The binder covers a largely helical surface of succinate dehydrogenase from Alphaproteobacteria, where small nonpolar patches lie among arginines, beside a short loop of valine and glycine.

Target sequence: MLRVPLLLLALMAVSACDPAELVDNALKRTAYSVVFPVVNIDMPADPARKATNCILDTSSEAELRLLARDVGVEAGTATKATIRSIAVRPAAQACFAANGVPPLVGG

Starting antibody Fv: VH: EVQLVQSGAEVKKPGESLKISCKGSGYTSSFLGVGWVRQMPGKGLEWMGIIIPLLGVIRYSPSFQGQVTISADKSITTAYLQWSSLKASDTAMYYCARLEGSDGEEYWGQGTLVTVSS VL: DIVMTQTPLSSPVTLGQPASISCRSSQSLLFDDRFTFLSWLQQRPGQPPRLLIYDVSNRFSGVPDRFSGSGAGTDFTLKISRVEAEDVGVYYCMQLLKLPYTFGGGTKVEIK

H: and L: mark the binder's heavy and light chains, and unprefixed residues belong to the target. Numbering is sequential along each chain. All structures and effects here come from computational prediction, not measurement.

At the start, H:F31 rests on V23, while CDR-H2 places H:L55 against R65 and H:V57 against R69 and V71. H:R59 hydrogen-bonds to the backbone of R69 and V71, and H:S102 to N25. The light chain sets phenylalanines against N25, K28, R29 and Y32.

## Arginine in CDR-H1

What does H:F31R do?

The modelled interaction gets weaker. The phenylalanine lies against V23, and a charged group is probably a poor substitute beside that nonpolar side chain. The variant has no reliable pose to confirm this.

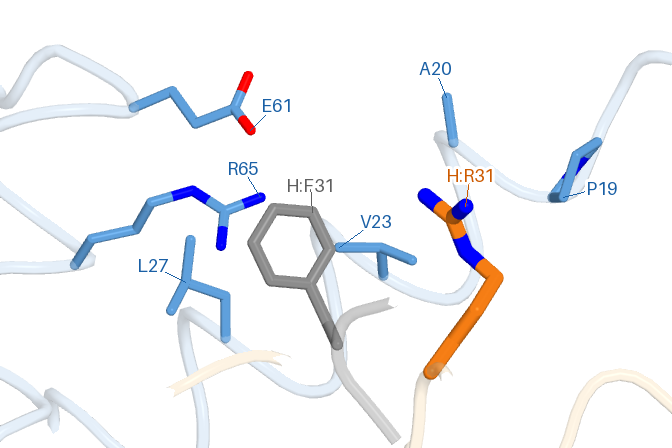
H:F31R near V23, L27 and R65, with the old side chain gray, the new one orange and target residues blue. The close-ups each come from a single predicted structure, whose polar contacts are dashed; a bond that most other predictions lack is treated as absent in the text.

## Glutamine in CDR-H2

How does the polar change H:L55Q fare?

It makes the modelled interaction much weaker. Leucine sits against R65, whose hydrocarbon stem can accept a nonpolar partner. An amide may serve that surface less well, though its placement is uncertain.

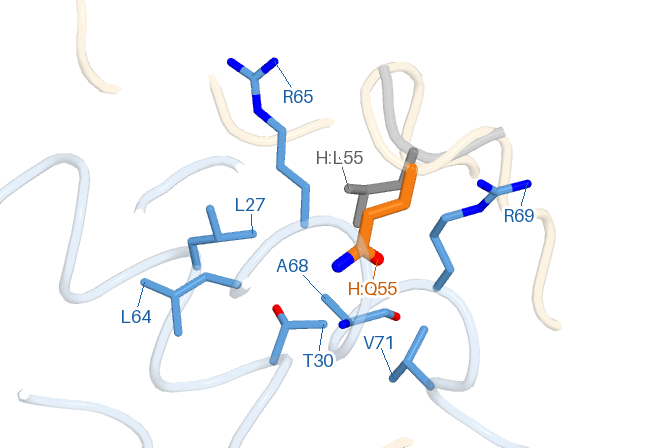
H:L55Q overlaid on the earlier pose, near R65, A68 and R69.

## Methionine and glutamate

What follows from pairing H:L55M with L:L96E in CDR-L3?

A much weaker modelled interaction results, with no dependable pose. The original leucines meet R65 and R29, respectively. L:L96 bonds through its backbone, which glutamate retains, so that contact offers no simple explanation, and neither change can be blamed alone.

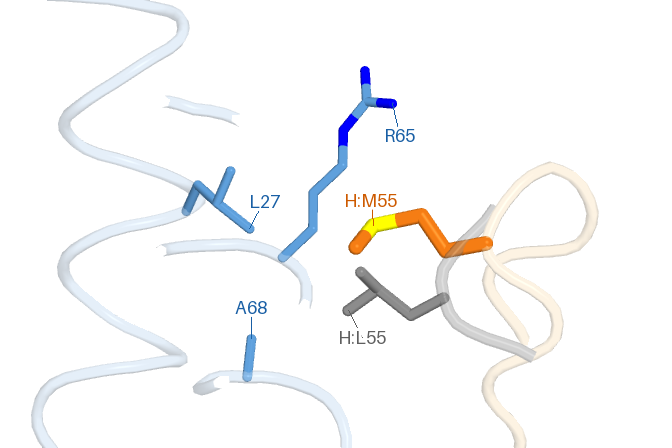
H:L55M overlaid on the earlier pose, near L27, R65 and A68.

## Aspartate and serine

What if the same positions take H:L55D and L:L96S?

The predicted interaction weakens. Aspartate might be expected to pair with R65, but no trustworthy pose emerges to show a salt bridge. A nearby opposite charge does not guarantee a replacement for leucine's packing.

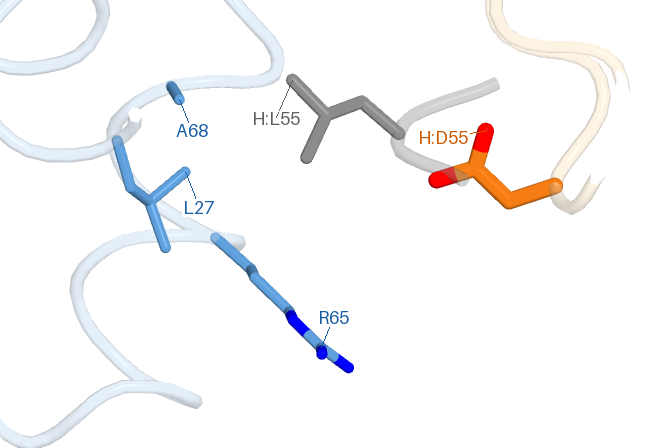
H:L55D laid onto the earlier pose, beside L27, R65 and A68.

## Aromatics in two heavy-chain loops

How does the design respond to H:V57F with H:G104W?

Its modelled interaction becomes far weaker. H:V57 fits against R69 and V71, whereas H:G104 in CDR-H3 has no consistent partner. Either ring could crowd its surroundings, but the geometry is too uncertain to tell.

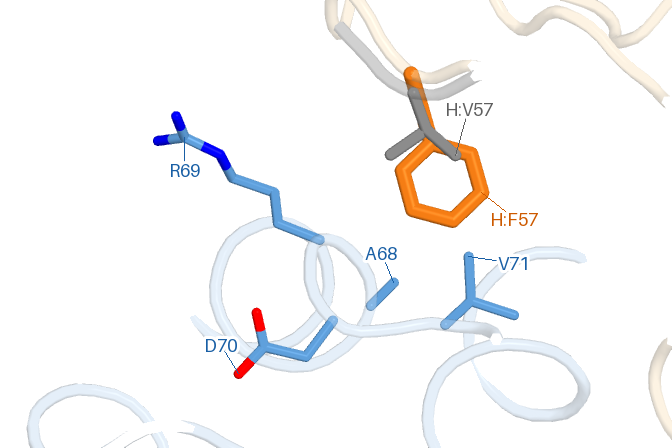
H:V57F overlaid on the earlier pose, near R69, D70 and V71.

## Asparagine and tryptophan

What is the effect of H:L55N plus L:L96W?

The computed interaction is much weaker. A polar group replaces the leucine against R65, and a bulky ring replaces the one by R29. Without a settled pose, their roles stay unresolved.

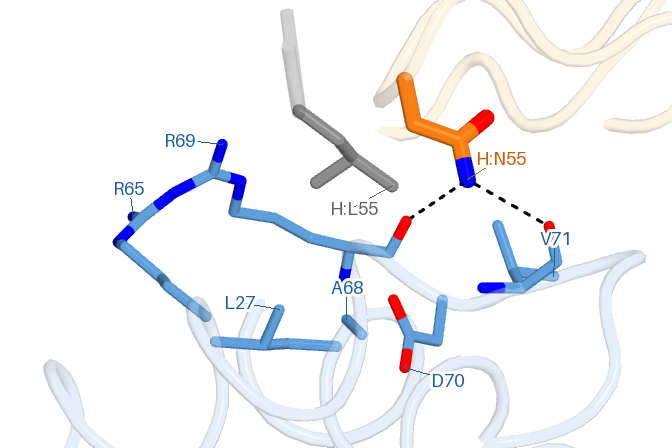
H:L55N with R65, A68 and R69 among the surrounding target residues.

## Phenylalanine in CDR-H2

What happens when H:L55F keeps this position nonpolar?

The modelled interaction weakens sharply, and the variant cannot be placed reliably. Since glutamine and phenylalanine each lose on their own, the site by R65 seems to favor leucine's shape as well as its hydrophobicity.

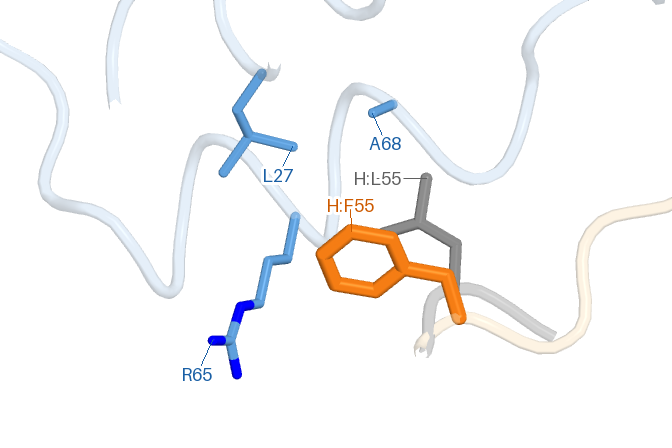
H:L55F superimposed on the earlier pose, near L27, R65 and A68.

## Amides for charges

What comes of making H:D103N and L:K98Q in the starting design?

The modelled interaction gets stronger, and both changes enter the best design so far. H:D103 only grazes L22, and its replacement has no regular partner. L:Q98 brushes S33 and P37, where lysine makes no lasting contact.

The pose also shifts. H:L54 meets L27, L:L30 meets R49 and H:E100 gains a backbone hydrogen bond to R29, while H:V57 leaves V71. The benefit may come from this resettling, although the variant does not separate the two changes.

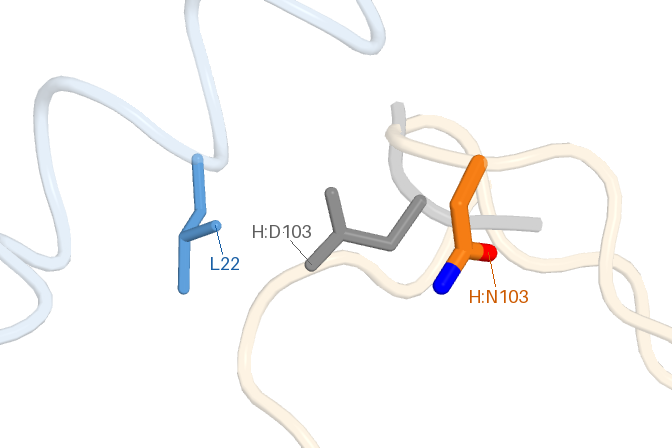
H:D103N beside target residue L22.

## Leucine and threonine

Building on that design, how do H:G101L and L:L96T perform?

They strengthen the modelled interaction, and both are kept. Glycine only skims N25, A26 and R29, whereas leucine settles on A26. Neighboring H:S102 gains L22 and A26, and H:L55 trades a backbone hydrogen bond to R69 for packing there.

L:T96 loses the backbone bond to R29, H:L54 leaves L27, and H:R59 stops packing against V71. Better coverage of nonpolar A26 plausibly outweighs these losses, but the credit belongs to the pair.

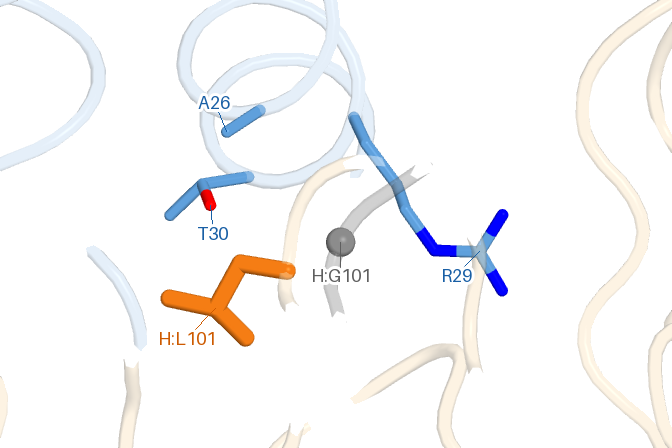
H:G101L near A26, R29 and T30.

## Glutamate in CDR-H3

With R29 nearby, what does H:G104E do?

The predicted interaction gets weaker. Glycine lightly touches R29, but glutamate forms no persistent contact. The binder shifts, bringing H:L54 onto R65 while parting H:L55 from R69 and L:F31 from R49. Glycine's small size or flexibility may matter here, which would also fit the earlier variant containing H:G104W.

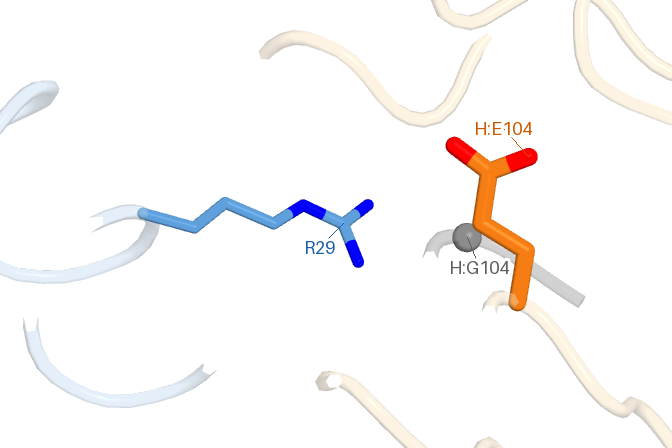
H:G104E beside target residue R29.

## Lysine in CDR-L1

How does L:F35K compare with the best design so far?

Its modelled interaction is weaker. The ring now lies across K28, R29 and Y32, and lysine holds none of them. Gains elsewhere, including L:F31 against R29, come with further losses, including H:L55 against R69. Lost packing and a positive charge beside two basic residues are likely causes.

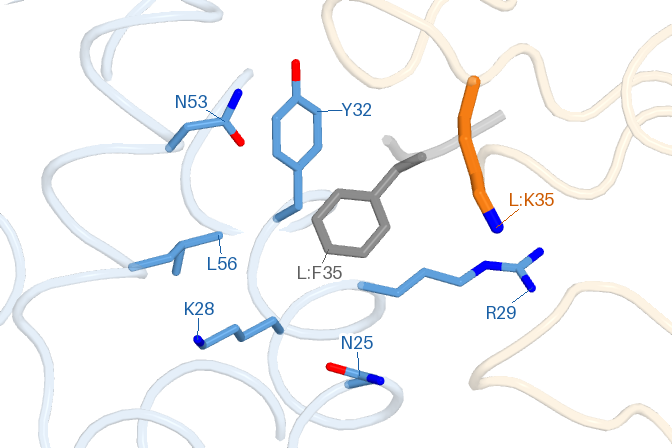
L:F35K near K28, R29 and Y32.

## Alanine in CDR-L1

What happens when L:F31A removes a nearby ring?

The modelled interaction grows stronger, making this the best design so far. Phenylalanine contacts Y32, F36 and R49, whereas alanine keeps Y32 and adds a backbone hydrogen bond to N53. The smaller residue may let the loop sit more favorably, even though L:F35 leaves Y32, H:L55 leaves R69 and L:T36 loses its backbone bond to R29.

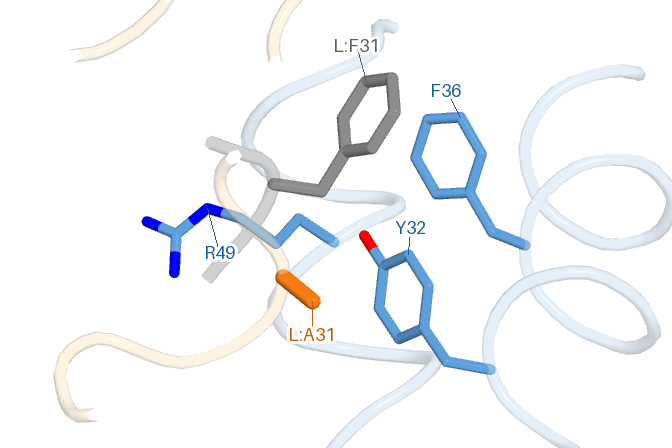
L:F31A near Y32, F36 and R49.

## The base of CDR-H3

What does H:L99Q do to this design?

The modelled interaction stays about the same, and the change is not kept. Neither side chain consistently reaches the target, which probably explains the tolerance.

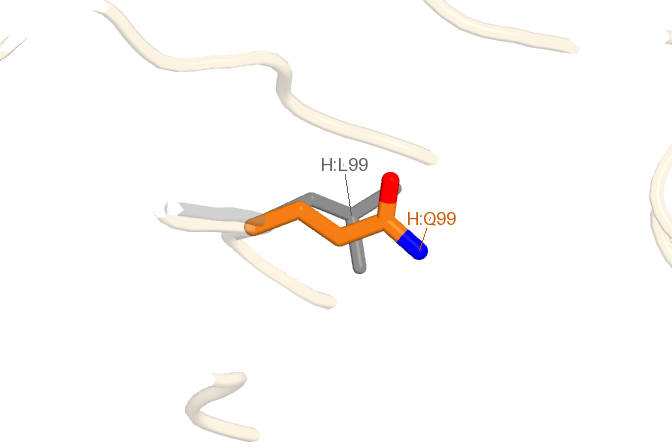
H:L99Q, with no target residue close enough to draw.

## Tryptophan and tyrosine

How do H:L54W and H:N103Y fare together?

They leave the predicted interaction far weaker. The original residues only brush R65 and R29, respectively. Tryptophan now covers A26 and L27 and makes a backbone hydrogen bond to R65, while tyrosine meets L22.

However, H:F31 moves from L27 to V23, and H:L101 and H:S102 both lose A26. The new rings appear to displace residues that already suit this patch.

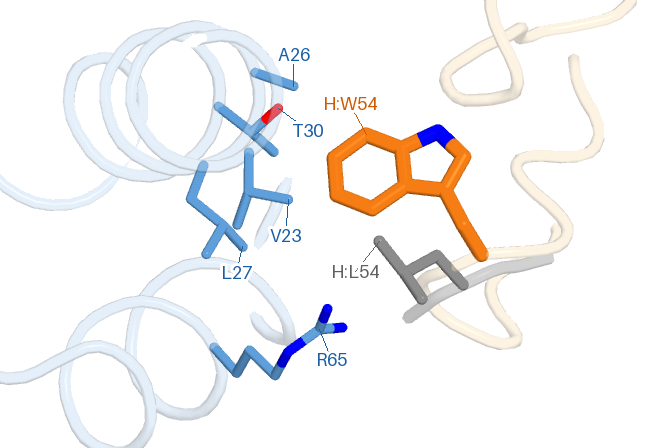
H:L54W near A26, L27 and R65.

## Aspartate in CDR-H3

What if H:N103D alone restores the starting residue?

The modelled interaction becomes much weaker. Asparagine grazes R29 and aspartate grazes N25 and R29, so direct contacts explain little. Elsewhere, H:F31 loses A26 and L27, and H:S102 loses L22. This isolates a preference for asparagine over aspartate in the current design, perhaps through its influence on how the heavy-chain loops sit.

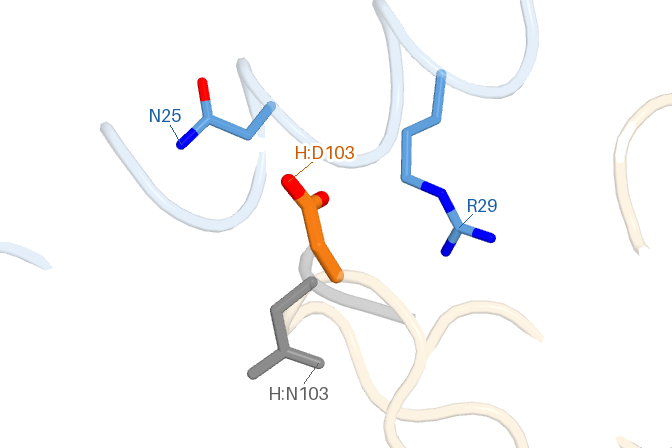
H:N103D beside N25 and R29.

## Rings in CDR-H3 and CDR-L1

What results from H:S102W with L:D32Y?

The computed interaction weakens greatly. Where L:D32 rests on N53, tyrosine also reaches K28 and D57 and hydrogen-bonds to both. Tryptophan keeps serine's contact with L22 but loses A26.

The pose shifts, separating H:V57 from R69 and H:L101 from A26, and breaking the bond from L:A31 to N53. The added bulk seems to buy local contacts at the expense of the wider fit.

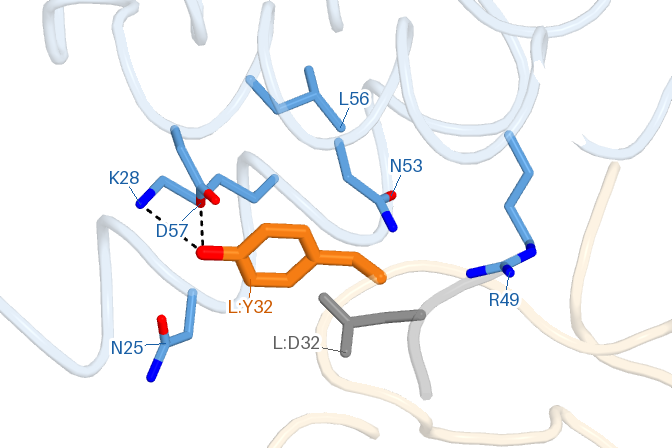
L:D32Y near K28, N53 and D57.

## Isoleucine and asparagine

And if those positions take H:S102I and L:D32N?

The modelled interaction is weaker than in the best design so far. Isoleucine retains L22 and A26, and asparagine adds a hydrogen bond to its partner N53, yet H:L101 loses A26. Both variants that enlarge H:S102 share this loss, suggesting crowding, though neither isolates it.

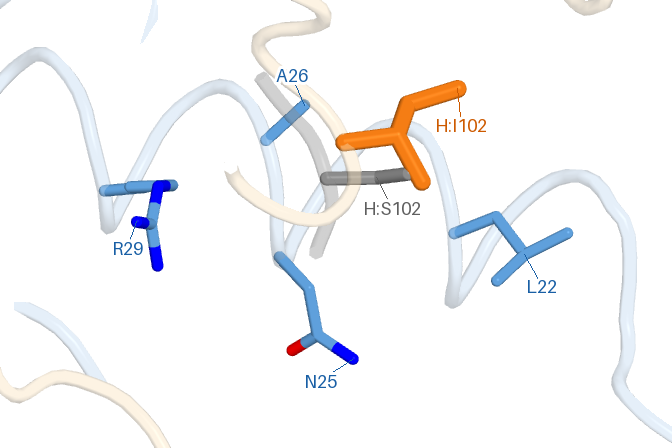
H:S102I near L22, N25, A26 and R29.

## Serine and proline

What do L:D55S in CDR-L2 and L:L99P in CDR-L3 bring?

They bring a much weaker modelled interaction. Serine gives up aspartate's salt bridge to R29, while proline keeps leucine's contacts with V71 and G72. L:A31 also loses its bond to N53. The missing charge pair is the likeliest cause, but proline's backbone constraint may contribute.

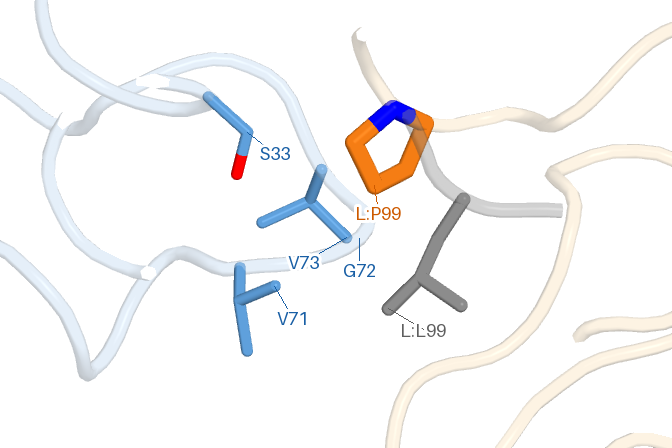
L:L99P near S33, V71, G72 and V73.

## What this target favors

The best design overall carries H:G101L, H:D103N, L:F31A, L:L96T and L:K98Q. Its modelled interaction is far stronger than the starting design's, and its interface is predicted with confidence.

Final sequence: VH: EVQLVQSGAEVKKPGESLKISCKGSGYTSSFLGVGWVRQMPGKGLEWMGIIIPLLGVIRYSPSFQGQVTISADKSITTAYLQWSSLKASDTAMYYCARLELSNGEEYWGQGTLVTVSS VL: DIVMTQTPLSSPVTLGQPASISCRSSQSLLADDRFTFLSWLQQRPGQPPRLLIYDVSNRFSGVPDRFSGSGAGTDFTLKISRVEAEDVGVYYCMQTLQLPYTFGGGTKVEIK

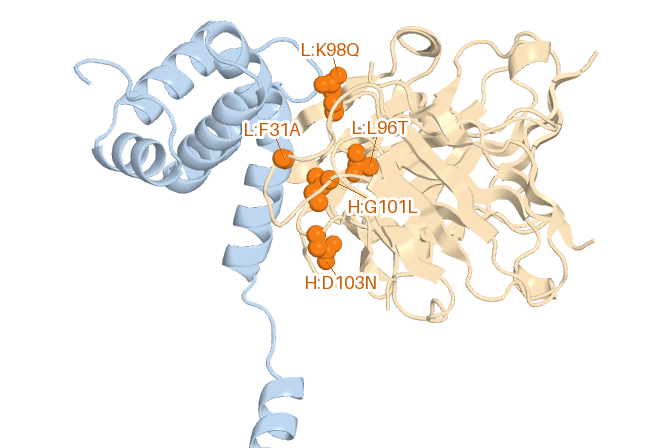
The whole final complex, with the target pale blue, the binder pale orange and side chains that differ from the start as orange spheres.

The predictions favor closely fitted coverage of L22, A26 and L27, supplied by aromatic H:F31, aliphatic H:L101 and small H:S102. Beside these, neutral H:N103 and flexible H:G104 are preferred despite little direct contact. R29 is best served by the rings of L:F35 and L:F37 together with acidic L:D55, while small L:A31 meets Y32 and bonds to N53.

Along the stretch from A68 to V73, the favored design keeps branched nonpolar side chains at H:L55, H:V57 and L:L99, with H:R59 hydrogen-bonding to the target backbone.

The predictions argue against replacing H:L55, putting positive charges at H:F31 or L:F35, or adding an acid merely because an arginine is near. They also disfavor extra large rings, since every variant that adds one has a much weaker modelled interaction, even when the ring makes new contacts.